A cysteine that normally helps hold the catalytic metal marks the site on this target, a peptide deformylase from the Parcubacteria group. The binder is a 90-residue minibinder whose C-terminal tail reaches toward that cysteine while its strands lie against the neighbouring surface.

Target sequence: MMLPIITHPNPILRQKARELTREDILNPKFKKLMADMAETMLKKDGFGLAAPQINQSIRLVTVNNNGEIAVFLNPKILKKSWRKNIAEEGCLSIPNVFLPIKRHSTITLEFLNLAGDKQILKTKDLLARVLQHEIDHLDGILFIDKAEKIN

Starting binder: MTVKTFTARARFTYIDKNGNEQSEIVRVLVEKDGDDVDVTFELAGERLTIDYDDLVKRGDKYEPKSPLSENAPKPADGKPILSYKLLPQA

Folding the sequences together gives this model.
């Protein structure tokens, strides 16, 4: 089911989202929420979607990784490379705006998978960029906050 | 060997009929089969498909193979597409 996308300047986009508990993950409704988020992301031509963008202040992220849907629960960046790159980003909550954003080229990420198991991922370039963007959403940070710092 | 299909936004850079460089953001259909990627879109009212084998990646852009790919997609006025890149929305 398609979910409504929350648009800037709605206050939920500026909240720090809460961590998911084991109870949240085991709730039968959680599987439906993830499926609806993934569908919404894909139908809106998104490479990622964070739960605050669908009116849920929880630390849940979906990603389209080259046509593969991945889900990241309670994601936390453990390490960031010194090297950065610049590329255009958009945001489903700020329609029709694309801006060059500087991001870390490589990150190491800790998260829970759908089974609630802790995972470590080292990733770079596009996936690293998307994940940094989504984790910013979980902390109430929008990409427009970072466009003025390019140079 | 699973083909993966999704839609995305992409920026295309091309030369218009007046000789001016232009760019447009368009919705694209991406079809991925391993390392092979085909991108289908409408540009200037034409439906075009770009085959991965006709391109070389330069940074975050895809460009026709040099010197001139005769298979590179062209708008109706015959001007080639100079490059395209996927634009991540998140």

Nothing here is measured in a lab: the structures are predicted, and each effect is judged from the computed interface. Each round makes substitutions in the best binder so far, the incumbent, and is compared with it.

## Round 1: K4F+R27L

K4F+R27L ranks worse than the starting design. Both new side chains still touch the target, but the salt bridges from binder K4 to target E68 and from binder R27 to target D45 disappear. Leaving those acids beside hydrophobic groups is a plausible cost, though neither substitution is tested alone.

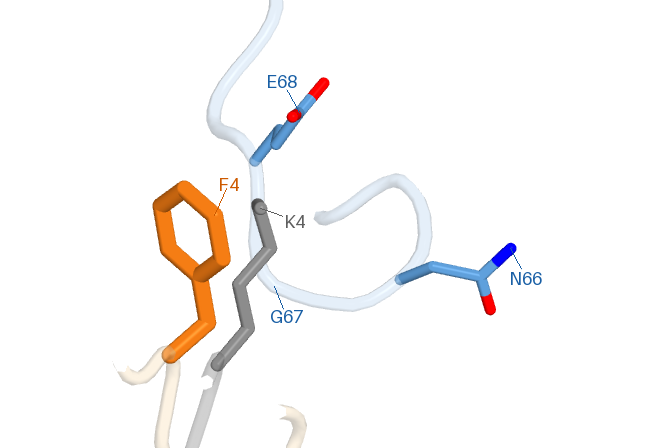
K4F, with the old side chain gray, the new one orange, and target N66, G67 and E68 blue. These views use one predicted model apiece and draw its polar contacts as dashes; the text goes by what most predictions agree on, which may be fewer bonds.

## Round 2: K4H

K4H leaves the ranking about the same and is not kept. Histidine replaces the salt bridge with hydrogen bonds to target E68 and the backbone of target G67, suggesting that a polar contact can stand in for the charge.

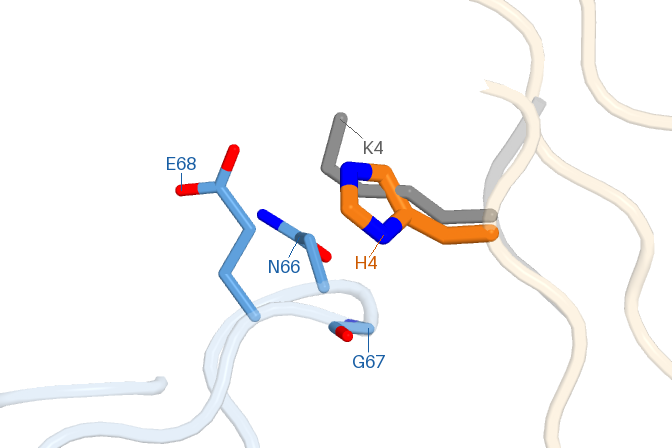
K4H beside target N66, G67 and E68.

## Round 3: K32F

With K32F, predicted binding is stronger, and this becomes the incumbent. Lysine only grazes target N66, whereas phenylalanine rests against it. Binder M1 and V3 also gain backbone hydrogen bonds to target I69 and G67, respectively. The ring may help seat the N-terminus, outweighing the salt bridges lost from binder K4 and K85.

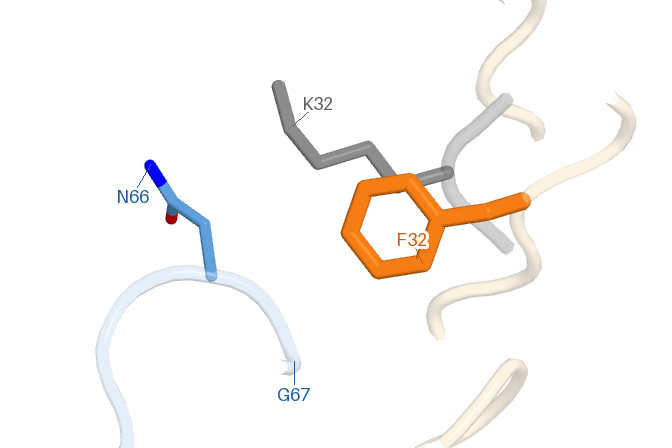
K32F beside target N66 and G67.

## Round 4: A90W

A90W ranks far worse. The binder's terminal alanine fits against target G48 and H133, its backbone hydrogen bonding to target Q53, G90, L92 and H133. With tryptophan, the binder cannot be placed reliably, probably because the pocket has no room for so large a ring.

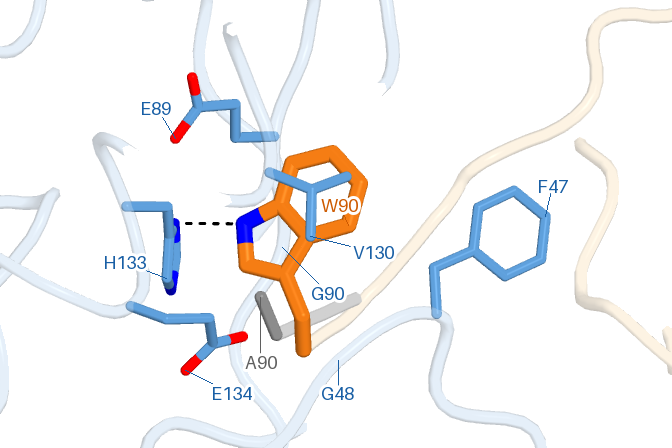
A90W among target F47, G48, G90, H133 and E134.

## Round 5: V3T+F6I

The predicted effect of V3T+F6I is strongly negative. On the binder's first strand, F6 covers target F47, N64, N66 and G67, which isoleucine hardly reaches. Binder T3 makes no lasting contact, and M1 releases target I69. Either substitution could be loosening this edge.

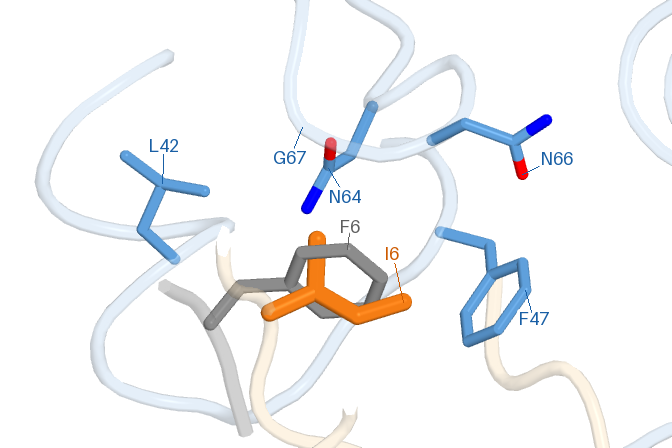
F6I near target F47, N64, N66 and G67.

## Round 6: P75L

P75L ranks better and is carried forward. Neither proline nor leucine at this binder loop position holds a contact with the target, so the interface does not explain the gain.

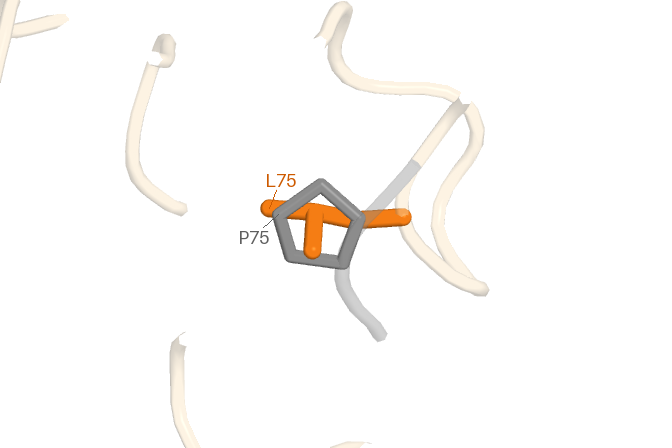
P75L, with no target residue close enough to draw.

## Round 7: F6V+L86P

Predicted binding is much weaker with F6V+L86P. Binder F6 and L86 both lean on target F47; valine reaches only target N66, and proline has no stable partner. The N-terminal backbone bonds go too. Uncovering the target's ring is a likely cost, and proline may also distort the binder's last strand.

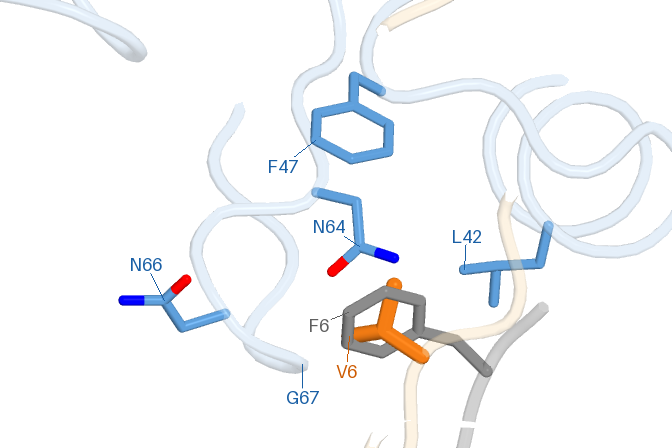
F6V near target F47, N64, N66 and G67.

## Round 8: V3Q+F6Q

V3Q+F6Q ranks worse. Binder Q6 still meets target F47 and adds hydrogen bonds to the backbone of target N64 and N66, but binder M1 and Q3 come away from the surface. The new polar bonds apparently cannot make up for the missing ring and detached N-terminus together.

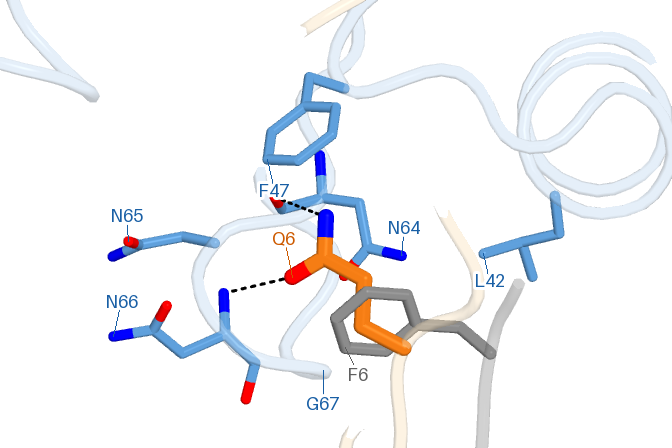
F6Q near target F47, N64, N65, N66 and G67.

## Round 9: R11K+L86D

R11K+L86D has a large negative predicted effect. In the incumbent, R11 forms a salt bridge with target E88 and L86 lies against target F47; the variant has no dependable placement. Since lysine keeps the charge, an aspartate facing an aromatic ring is the likelier, though unproven, cause.

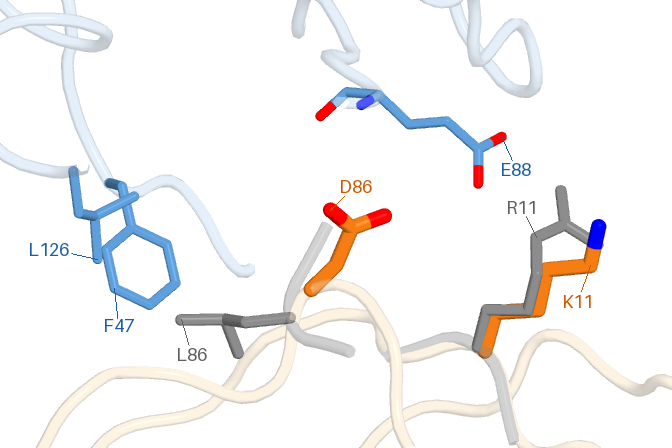
R11K+L86D laid onto the earlier design's pose, with target F47, E88 and L126.

## Round 10: K4R+K85R

K4R+K85R strengthens predicted binding, and both substitutions stay. In the incumbent, K4 has no lasting target contact and K85 is again paired with target E88. Neither arginine engages the target consistently, so the contacts leave this gain unexplained.

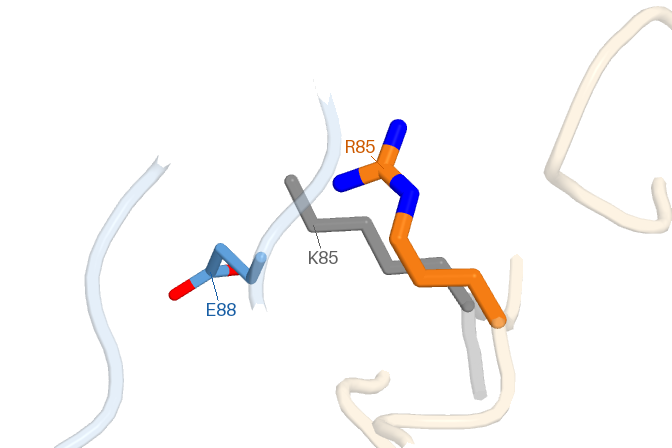
K85R beside target E88.

## Round 11: D60G+P88V

The predicted effect of D60G+P88V is neutral, so the incumbent stands. Glycine gives up only a faint touch on target A87. In the tail, valine loses proline's contact with target F47 but reaches target E89 and R129 and adds a backbone hydrogen bond to target E88. Binder Q89 meanwhile loses its bond to target G48, and these changes may roughly cancel.

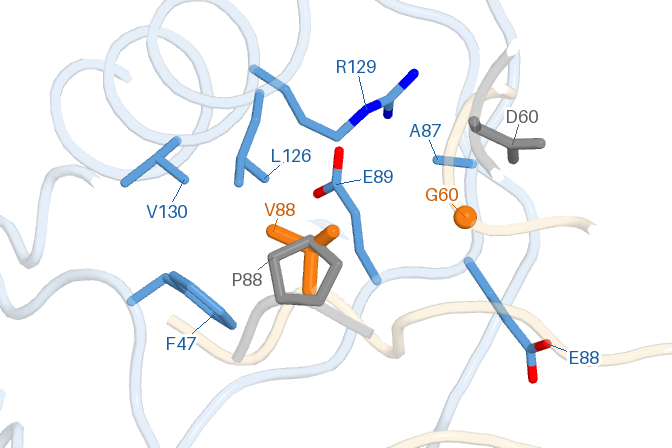
D60G+P88V among target F47, A87, E88, E89, L126 and R129.

## Round 12: I25M+D51N

I25M+D51N ranks better and becomes the incumbent. Methionine, like isoleucine, lies against target F98 from the binder's second strand, while position 51 has no steady partner before or after. Binder D60 now contacts target L126 and hydrogen bonds to its backbone, despite nearing the like charge of target D125. Flexible methionine may fit the ring better, but neither substitution can be credited alone.

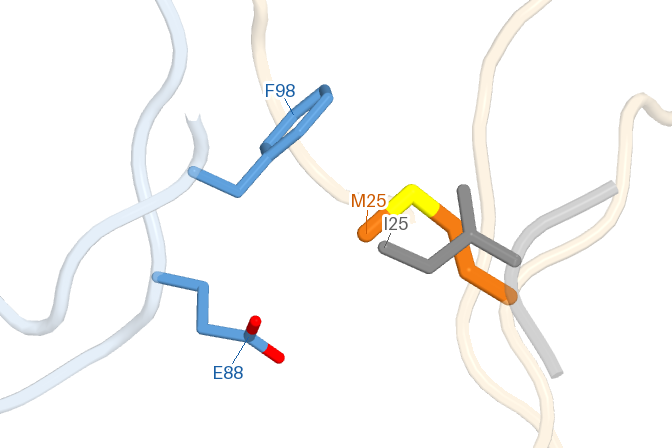
I25M beside target E88 and F98.

## Round 13: T2S+P88N

T2S+P88N weakens predicted binding. Serine gains a hydrogen bond to target E68, which threonine only brushes. Asparagine keeps the backbone bond to target G90 but exchanges target F47 and L126 for R129 and V130. Given the neutral round containing valine, binder position 88 may prefer a nonpolar side chain.

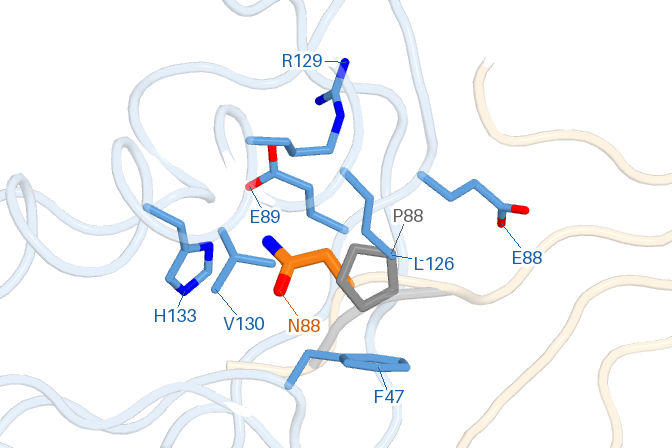
P88N among target F47, L126, R129 and V130.

## Round 14: V3W+D60Y

V3W+D60Y ranks far worse. Tyrosine removes the charge near target D125 and hydrogen bonds to target N66, but loses the bond to target L126's backbone. Tryptophan abandons valine's hold on target G67 and I69, and binder M1 detaches too. The released N-terminus is again a plausible contributor.

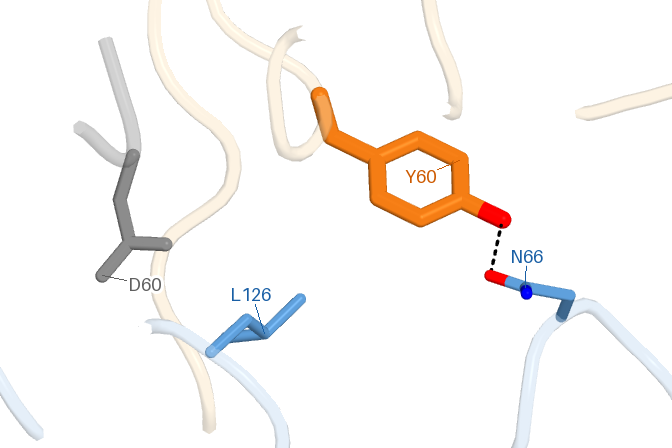
D60Y with target N66 and L126, the old binder laid onto the new pose.

## Round 15: A8R+Q89M

For A8R+Q89M, the predicted effect is strongly negative. Arginine stays against target F47 and gains hydrogen bonds to target N64 and N66, but binder F6 loses that ring. Methionine retains contact with target L92 and F98, yet lacks glutamine's amide for bonding to the backbone of target K44 and D45. Crowding, lost polar bonds or both could be responsible.

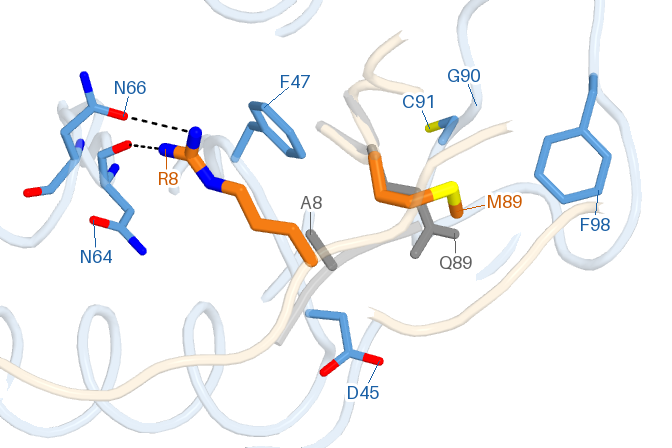
A8R+Q89M among target D45, F47, N64, N66 and F98.

## Round 16: R11H+R27E

Predicted binding becomes far weaker with R11H+R27E. The incumbent's arginines pair with target E88 and D45, and without them no reliable arrangement emerges. Histidine is shorter and mostly uncharged, while glutamate would face another acid, so poor charge matching is a reasonable inference.

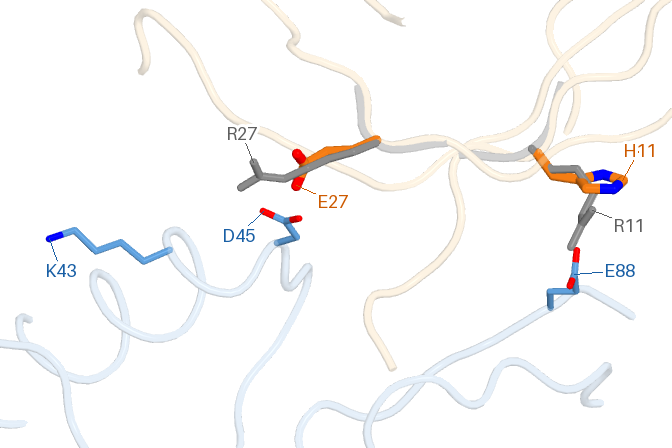
R11H+R27E laid onto the earlier design's pose, with target K43, D45 and E88.

## Round 17: F32I

F32I ranks worse. Isoleucine keeps contact with target N66 but not G67, and binder M1 and V3 lose their backbone bonds. This mirrors round 3 and suggests that seating the N-terminus depends on the broad ring, beyond hydrophobicity alone.

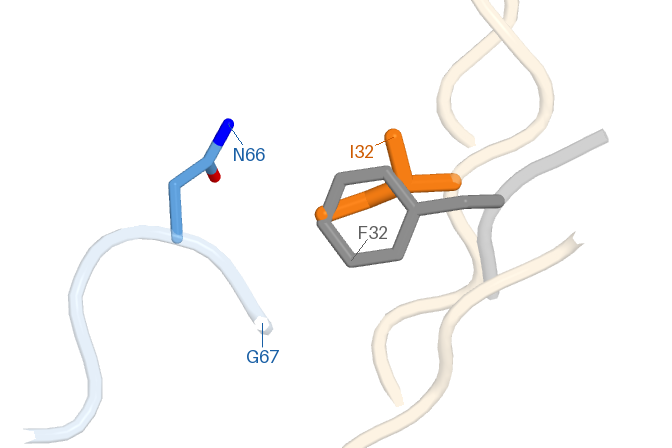
F32I beside target N66 and G67.

## Round 18: A90G

A90G leaves predicted binding essentially unchanged and is not adopted. Glycine loses alanine's contacts with target G48 and H133 but preserves backbone hydrogen bonds to target Q53, G90 and L92. Together with round 4, this suggests a tight pocket that mainly recognises the binder's backbone.

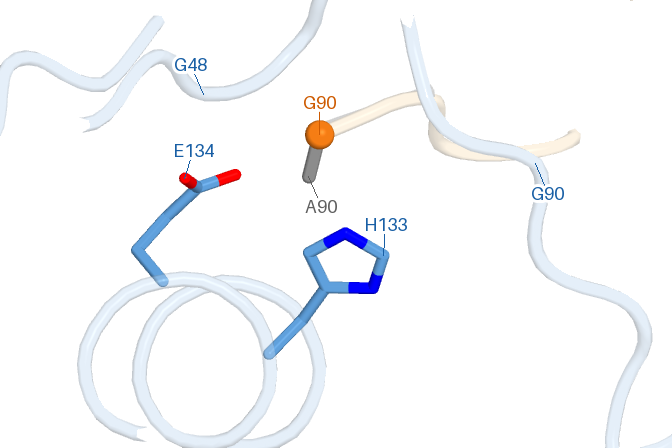
A90G among target G48, G90, H133 and E134.

## What the target wants

The best design carries K4R+I25M+K32F+D51N+P75L+K85R. It ranks far better than the start, and its interface is predicted with confidence.

Final binder: MTVRTFTARARFTYIDKNGNEQSEMVRVLVEFDGDDVDVTFELAGERLTINYDDLVKRGDKYEPKSPLSENAPKLADGKPILSYRLLPQA

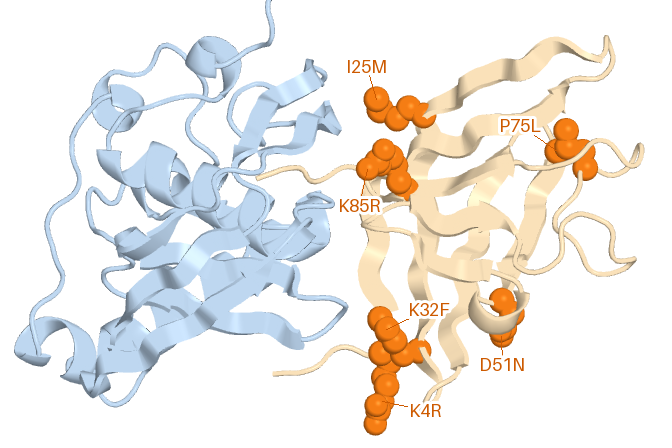
The whole final complex, with the target pale blue, the binder pale orange and side chains that differ from the start as orange spheres.

The predictions favor a binder tail that hydrogen bonds along the target's pocket: a nonpolar residue at 88, glutamine at 89, and alanine or glycine at 90. Around it, they favor hydrophobic cover for the target's aromatic rings, with binder F6, A8 and L86 against target F47, and binder M25 and L87 against target F98. Binder R9 and R27 answer the charge of target D45, as binder R11 does for target E88.

At the other edge, the predictions favor phenylalanine at binder position 32, over target N66 and G67, with binder M1 and V3 bonded backbone to backbone with the target. Binder position 4 appears not to need its salt bridge.

They disfavor bulk at the tail's tip, exposing target F47 or placing charge against it, stripping the binder's arginines from the target's acids, and detaching the N-terminus. The preferences at binder positions 32 and 90 rest on single substitutions, while most others are inferred from paired changes or modelled contacts and are less certain.